The target was peptide methionine sulfoxide reductase MsrB from Lactococcus lactis subsp. cremoris: MKKEELKKKLSPLAYRVTQENGTEAPFTNEFDDFFEKGLYVDIVSGEPLFTSLDKYQSGCGWPAFTQPIDKKMVKEKRDKSLFMERTEVRSSNADSHLGHVFTDGPLDKGGLRYCINSAALRFIPFDQLESEGYGDYIKYFS

The starting design was an 85-residue minibinder: MEEEKLKRAEEIIEIVERRMPEFKKIMGLEEDAKVLFELDKNDDIWIRLVEKDGKVEPRIIYNLEFSDEEIEESLEKLKERLERQ

Predicted starting complex, target first:
């Protein structure tokens, strides 16, 4: 999708985050303190990224997940500079900037924390998955 | 410019520091608990509260491009969440 079409389709914040590697403000974003049952999809392409079952309260100020719905749906780009390791997470199809993954997550859930910008996500409530065309993903909640 | 970035970082640090006594009280921390600020290469300021025993409180991150209003609202939301706990 071209830049001009994305600017018309996306809010200025969503465009800045997904296309320009921007970061939204912590604690004020839509999904930081949000734990409804459902599916999180890429706001650009609609590709599925995370489920509410993997979401947890990390205290970081952004929605945090222990894993993506499928590792193939995200790409990781490591940046090992100086004293800090930061691994960027992007969506595989739309190539949207999503956020970062850290190794300080719950050990019993794999030790990872996917810290994701709310502005890169669209939420689909569980009871609307079939009507929104995401019926194939209902099985991930059983 | 690098000079402009450092000036913006100082402005953000001042906003955060003004709120720190309030947050220390809410979190039950000592008045002399250390507040650490680090600016990384992505223009992100990492903010940490360190207790006397060396435990580090949750990391707060503000980008240099955030407006004063965005930072103040973010701090107010954090306050509300801490007060609910």
């Amino acid at each position: 999708m071209k830049k001009e079409e994305l600017k018309k389709k996306l809010s200025p914040l969503a465009y800045r985050v997904t296309q320009e590697n921007g970061t939204e403000a912590p604690f004020t974003n839509e999904f930081d303190d949000f734990f409804e049952k459902g599916l999180y999809v890429d706001i650009v392409s609609g590709e599925p990224l995370f489920t509410s079952l993997d979401k947890y309260q990390s205290g970081c100020g952004w929605p945090a997940f222990t894993q993506p719905i499928d590792k193939k749906m995200v790409k990781e780009k490591r940046d090992k500079s100086l004293f800090m390791e930061r691994t960027e997470v992007r969506s595989s199809n739309a190539d949207s900037h999503l956020g970062h993954v850290f190794t300080d997550g719950p050990l019993d859930k794999g030790g990872l924390r996917y810290c994701i910008n709310s502005a890169a996500l669209r939420f689909i409530p569980f009871d609307q998955l079939e009507s929104e065309g995401y019926g194939d993903y209902i099985k991930y909640f059983s | 410019m690098e000079e402009e970035k450092l000036k913006r970082a100082e402005e953000i640090i001042e906003i955060v520091e003004r709120r720190m006594p309030e947050f220390k009280k809410i979190m039950g921390l000592e008045e002399d608990a250390k507040v650490l600020f680090e600016l990384d290469k992505n223009d992100d300021i990492w903010i940490r509260l360190v207790e006397k025993d060396g435990k580090v409180e949750p990391r707060i991150i503000y980008n240099l491009e955030f407006s004063d209003e965005e930072i103040e609202e973010s701090l107010e939301k954090l306050k509300e969440r801490l007060e609910r706990q």

The site lay mostly on target loops. The stretch from Thr23 to Thr28, including Pro26 and Phe27, met the binder's third strand, the following loop and its second helix. Target Trp62, Met84 and Phe102 offered hydrophobic surface to the binder's strands, while target Arg16, Asp32, Asp33, Asp79, Arg86 and Asp104 formed salt bridges. All structures and binding effects here were computed, not measured.

## Mutant 1: D40L/D44V

Binder Asp40 and Asp44, on the first and second strands, both formed salt bridges with target Arg86. Replacing them with hydrophobic residues was predicted to be harmless but no improvement, so the starting sequence remained the working design. Neither new side chain found a steady partner, and the binder shifted, suggesting that these bridges were dispensable.

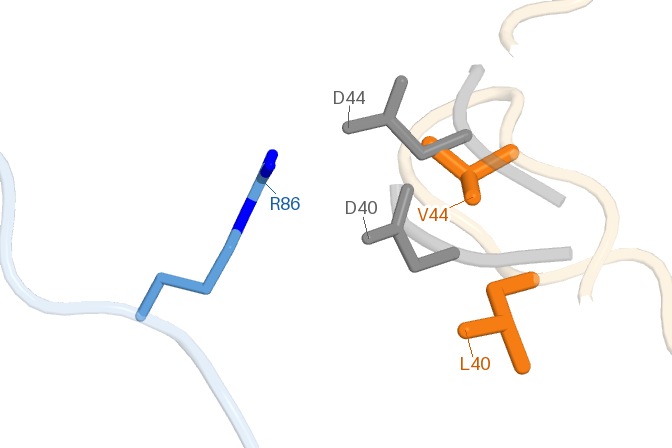
D40L/D44V near target Arg86, with old side chains in gray, new ones in orange and target residues in blue. Here and below, any dashes link polar atoms that lie close in one sampled model; the text counts only contacts that most of the models share.

## Mutant 2: Y62W/L78I

Binder Tyr62, on the third strand, rested against target Pro26, and Leu78, on the second helix, against target Phe27. The pair of mutations brought a large predicted loss. The binder could no longer be placed reliably, so no contacts explained it. A bulkier ring or a beta-branched helix residue might have fitted poorly, but neither was tested alone.

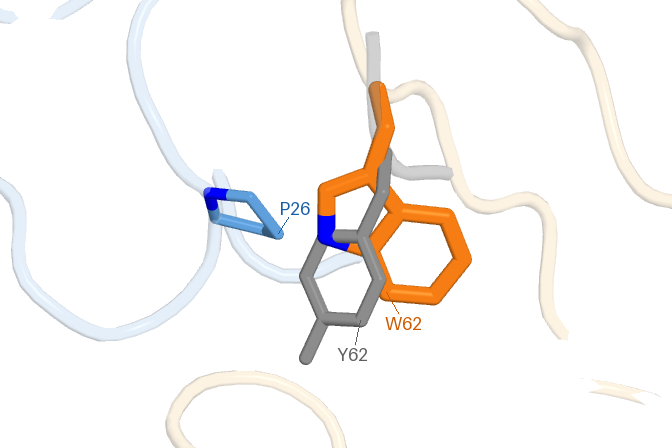
Y62W beside target Pro26.

## Mutant 3: F66M

Phe66, in the binder loop after the third strand, lay across target Thr23, Glu24 and Ala25. With methionine there, the design was predicted to bind far worse. No dependable bound arrangement emerged, which suggested that the starting interface relied on the ring's packing.

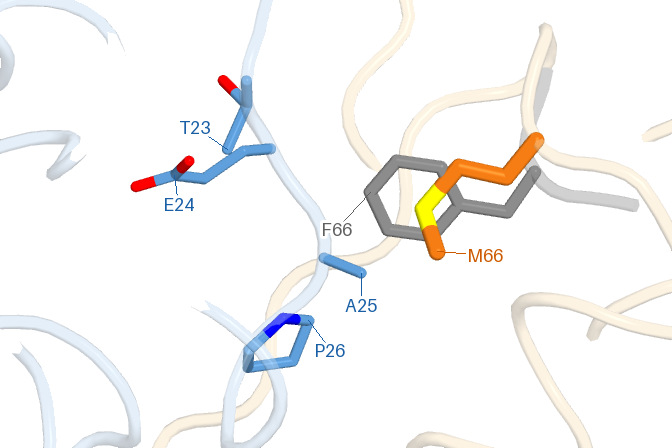
F66M with target Thr23, Glu24, Ala25 and Pro26.

## Mutant 4: F66S

The same binder ring over target Thr23 to Ala25 was next replaced by serine. This was predicted to be harmful, and the binder's placement was again uncertain. A small polar side chain probably could not cover that surface, though nothing explained why it cost less than methionine.

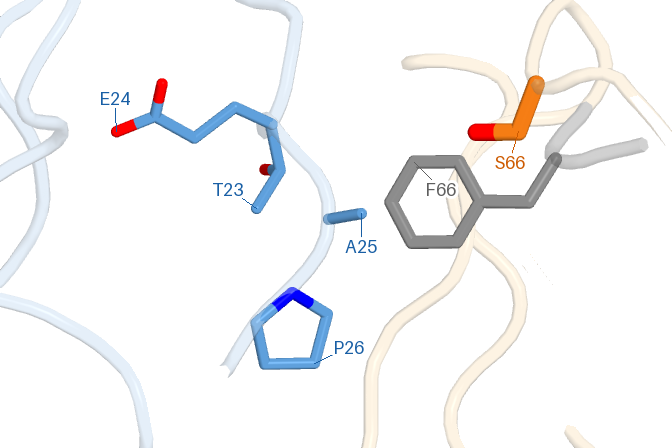
F66S with target Thr23 through Pro26.

## Mutant 5: R59D

Binder loop residue Arg59 paired with target Asp104 but also sat near the like charge of target Arg113. Reversing its charge left predicted binding about the same, and the mutation was not kept. In the shifted complex, Asp59 only grazed target Cys60, Trp62 and Phe102, while binder Glu38 took over from Asp44 as the partner of target Arg86. Relief from repulsion may have offset the lost bridge to target Asp104.

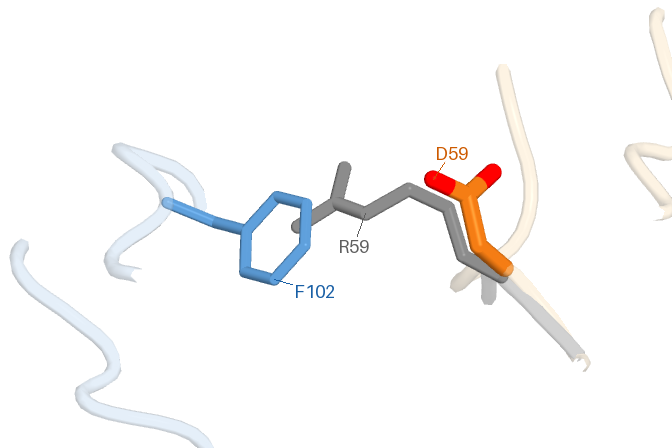
R59D near target Phe102, with the old binder laid onto the new pose.

## Mutant 6: N42W/I60W

Binder Asn42, in a loop, touched target Arg86, and Ile60, on the third strand, just brushed target Phe27. The double tryptophan mutant was predicted to bind about as well as the working design, which stayed in place. Trp42 lay against target Asp79 and Arg86, and Trp60 against target Phe27, while binder Arg81 lost its packing with target Asp33. Added bulk apparently brought no net benefit.

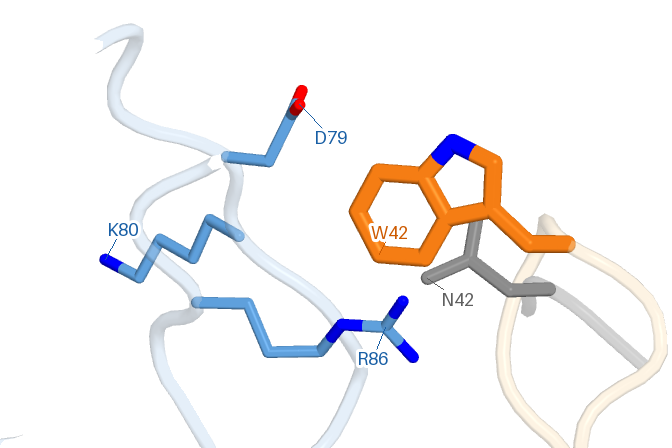
N42W with target Asp79, Lys80 and Arg86.

## Mutant 7: L78M

Leu78, the binder helix residue against target Phe27, became methionine. This was predicted to be helpful, and the mutant became the working design. Met78 kept the same partner. Elsewhere, binder Trp46 reached target His100, Glu38 paired with target Arg86, and Asp44 left that arginine to hydrogen-bond with target Thr23. The flexible, unbranched side chain may have fitted the aromatic ring in a way that let the strands settle better.

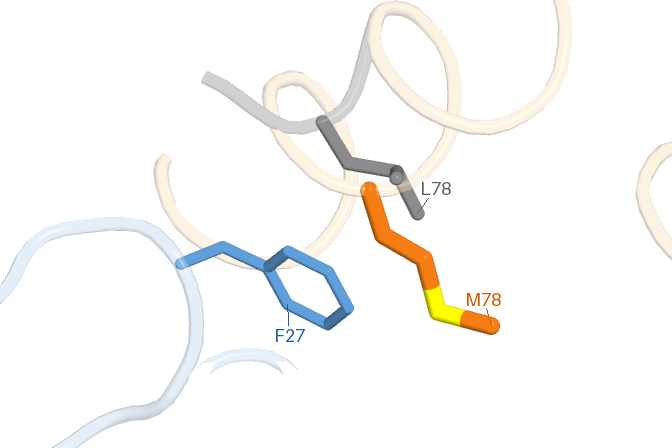
L78M against target Phe27.

## Mutant 8: V50R/N63D

Binder Val50, on the second strand, had no steady target contact, and Asn63, on the third, only skimmed target Thr23. Together the mutations gave a predicted loss. Arg50 found no partner, while Asp63 formed a salt bridge with target Arg16, and binder Trp46 lost target His100. The new bridge apparently did not make up for other costs, which could have come from either mutation.

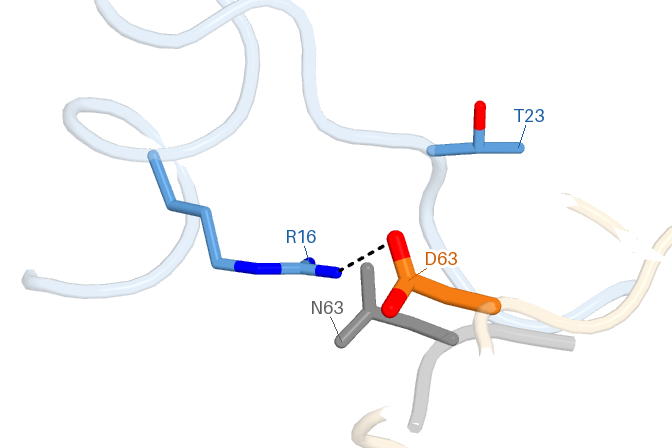
N63D with target Arg16 and Thr23.

## Mutant 9: I61Q

Ile61, on the binder's third strand, nestled against target Thr23 and Trp62. The glutamine mutant was predicted to bind worse. Gln61 retained both contacts and added a hydrogen bond to target Thr23, but binder Asp44 lost its own bond to that threonine, and Trp46 parted from target His100. Isoleucine's branched, nonpolar shape probably suited this spot better.

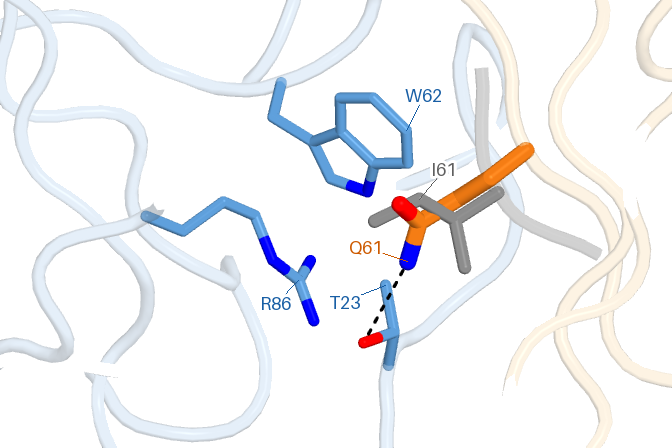
I61Q with target Thr23, Trp62 and Arg86.

## Mutant 10: M78Y

Binder Met78, which touched target Phe27, was changed to tyrosine. The change was predicted to be harmful. Tyr78 still met the ring, but the binder moved, bringing its Lys41 against target Lys80 and Ser81 and undoing the Glu38, Asp44 and Trp46 contacts gained with methionine. A rigid aromatic side chain may have been too bulky for the earlier arrangement.

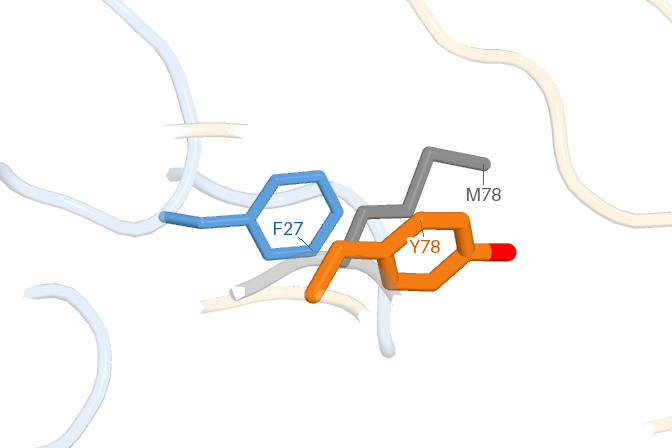
M78Y against target Phe27.

## Mutant 11: L36I/R59D

In the working design, first-strand Leu36 touched target Phe83. Binder Arg59 lay against target Met84 and Phe102, paired with Asp104 and remained close to Arg113. The double mutation gave a predicted gain and was carried forward with Met78.

Ile36 made only glancing contact with target Met84, while Asp59 formed a salt bridge with target Arg86, and binder Pro58 settled against target Cys60 and Arg113. An acid plausibly suited this arginine-bearing surface. However, R59D alone had been neutral in the starting design, so the benefit could have depended on Ile36, Met78 or both.

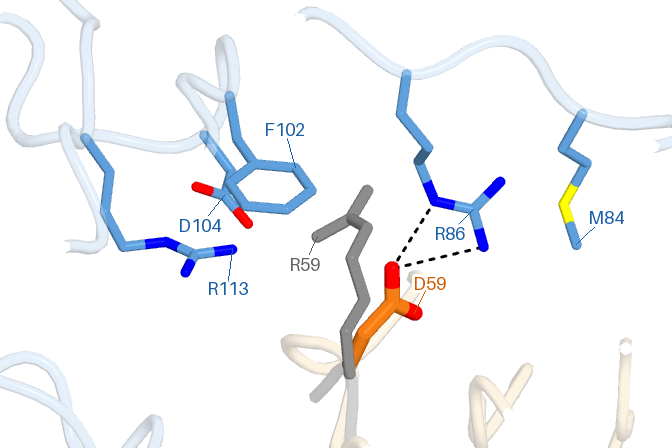
R59D among target Met84, Arg86, Phe102, Asp104 and Arg113.

## Mutant 12: S74F

Ser74, on the binder's second helix, hydrogen-bonded to the backbone of target Pro26. Phenylalanine here was predicted to be very harmful. It packed against target Ala25 and Pro26 but had no hydroxyl to make the bond, and binder Pro58 lost target Cys60 and Arg113. This close approach to the target backbone probably called for a small polar residue.

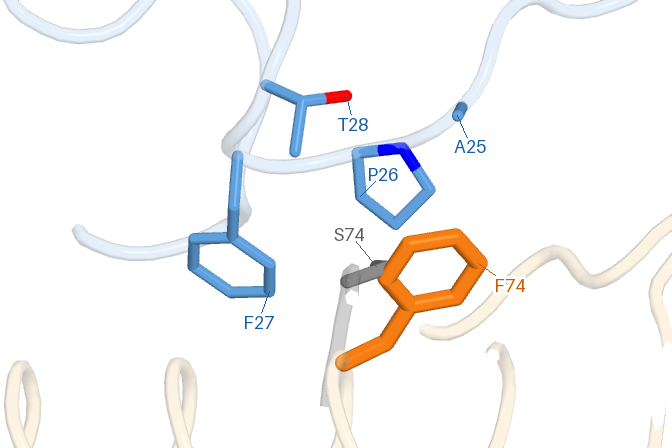
S74F with target Ala25, Pro26, Phe27 and Thr28.

## Mutant 13: I61Q/F66M

Binder Ile61 contacted target Thr23 and Trp62, and Phe66 now covered target Glu24 and Ala25. Changing both was a predicted loss. Gln61 again hydrogen-bonded to target Thr23 as binder Asp44 lost that bond, and Met66 lay along target Thr23 to Ala25. The resemblance to I61Q alone pointed toward the glutamine, though this mutant could not separate the two effects.

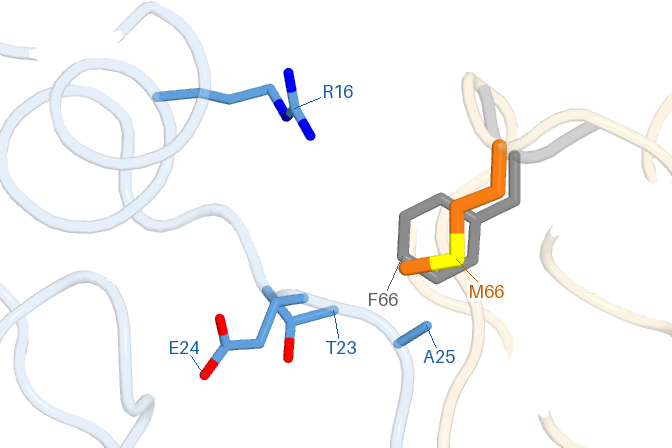
F66M with target Arg16, Thr23, Glu24 and Ala25.

## Mutant 14: I61M/M78L

Binder Ile61, against target Thr23 and Trp62, became methionine, while Met78, against target Phe27, reverted to leucine. The result was predicted to bind far worse. Both positions kept their partners, yet the binder shifted, separating Glu38 from target Arg86 and breaking the bond from Asp44 to target Thr23. Both interactions had arrived with Met78, so the reversion may have contributed, as may the altered shape at position 61.

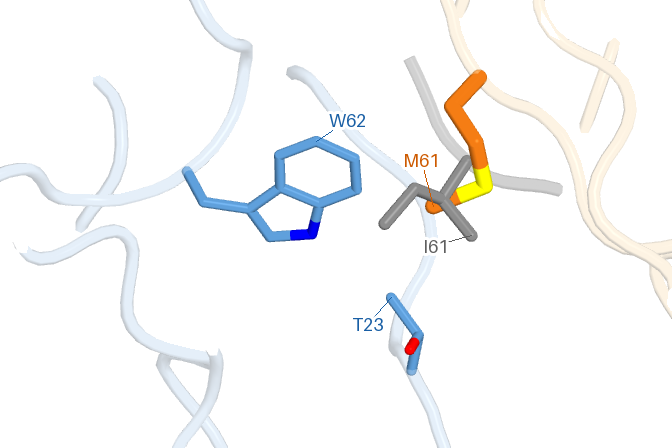
I61M with target Thr23 and Trp62.

## Mutant 15: F66M

Binder Phe66, over target Glu24 and Ala25, was changed to methionine with Ile61 left intact. This time the mutation was predicted to be helpful, and it joined the working design. Met66 held the same contacts, binder Glu65 gained a salt bridge with target Arg16, and binder Ile60 and Arg81 closed against target Phe27.

The same mutation had been a large predicted loss in the starting design. Perhaps the intervening mutations secured the interface enough for a flexible side chain to become useful. The comparison also implicated I61Q in the predicted loss of mutant 13.

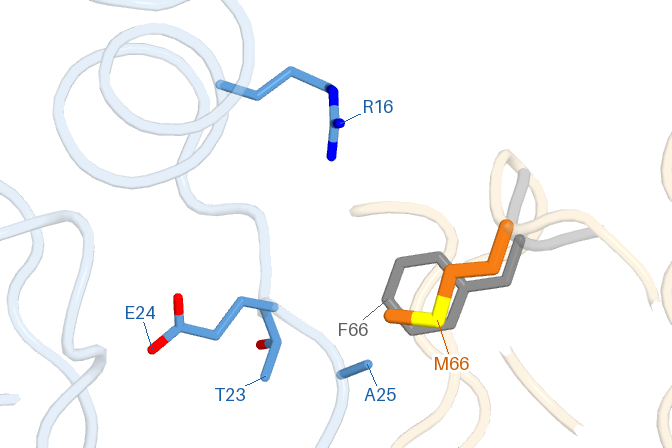
F66M beside target Arg16 and Thr23 through Ala25.

## Mutant 16: I36L/N63D

Binder Ile36 now had no steady target contact, and Asn63 lightly touched target Thr23. Mutating both produced a large predicted loss. Leu36 found no partner, Asp63 again paired with target Arg16, and binder Ile60 lost target Phe27. Asp63 may have competed with binder Glu65 for the arginine, or position 36 may have mattered within the binder's fold, but the contacts did not settle it.

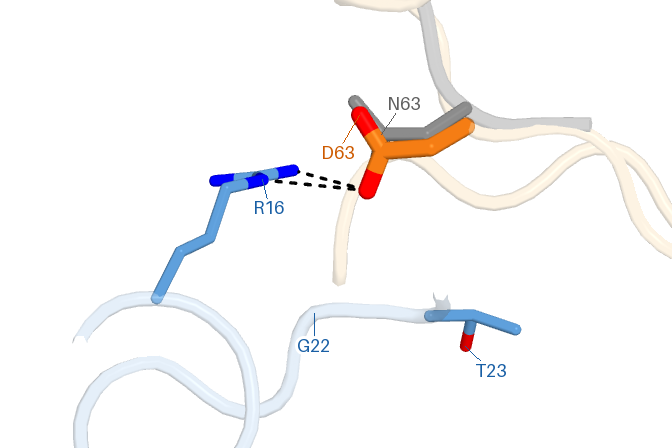
N63D with target Arg16, Gly22 and Thr23.

## The final design and what the target favored

The best design carried L36I/R59D/F66M/L78M and was predicted to bind far better than the start, with a confidently modelled interface: MEEEKLKRAEEIIEIVERRMPEFKKIMGLEEDAKVIFELDKNDDIWIRLVEKDGKVEPDIIYNLEMSDEEIEESLEKMKERLERQ

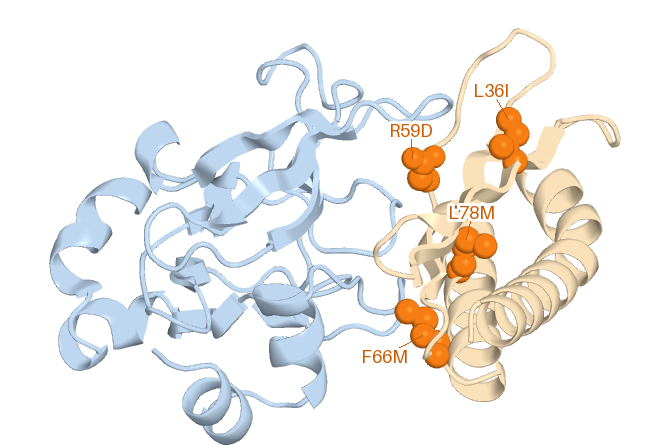
The final complex, with the target in pale blue, the binder in pale orange and side chains that differ from the start as orange spheres.

The predictions favored a close fit along the target loop from Thr23 to Thr28. On the binder, that meant flexible methionine at 78 against target Phe27, small hydrogen-bonding serine at 74 by the target Pro26 backbone, and branched, nonpolar isoleucine at 61 against target Thr23 and Trp62. Binder position 66 favored a hydrophobic side chain over target Glu24 and Ala25, with methionine preferred only in the design already carrying Met78, Ile36 and Asp59. The last two were favored as a pair, although neither held a steady target contact in the final model.

Other binder residues carried contacts without being tested individually. Trp46 covered target Met84, Arg86, His100 and Phe102, and Tyr62 rested on target Pro26. Binder Glu65 and Asp40 paired with target Arg16 and Arg86, respectively, while binder Arg81 and Arg84 met the acidic patch of target Asp32 and Asp33.

The predictions argued against bulky rings at binder positions 74 and 78, glutamine at 61, serine at 66, Y62W/L78I, I61M/M78L and both combinations containing Asp63. An added salt bridge or hydrogen bond often came with a predicted loss as contacts elsewhere gave way, so the predictions favored judging each mutation by the whole interface, in the design that would carry it.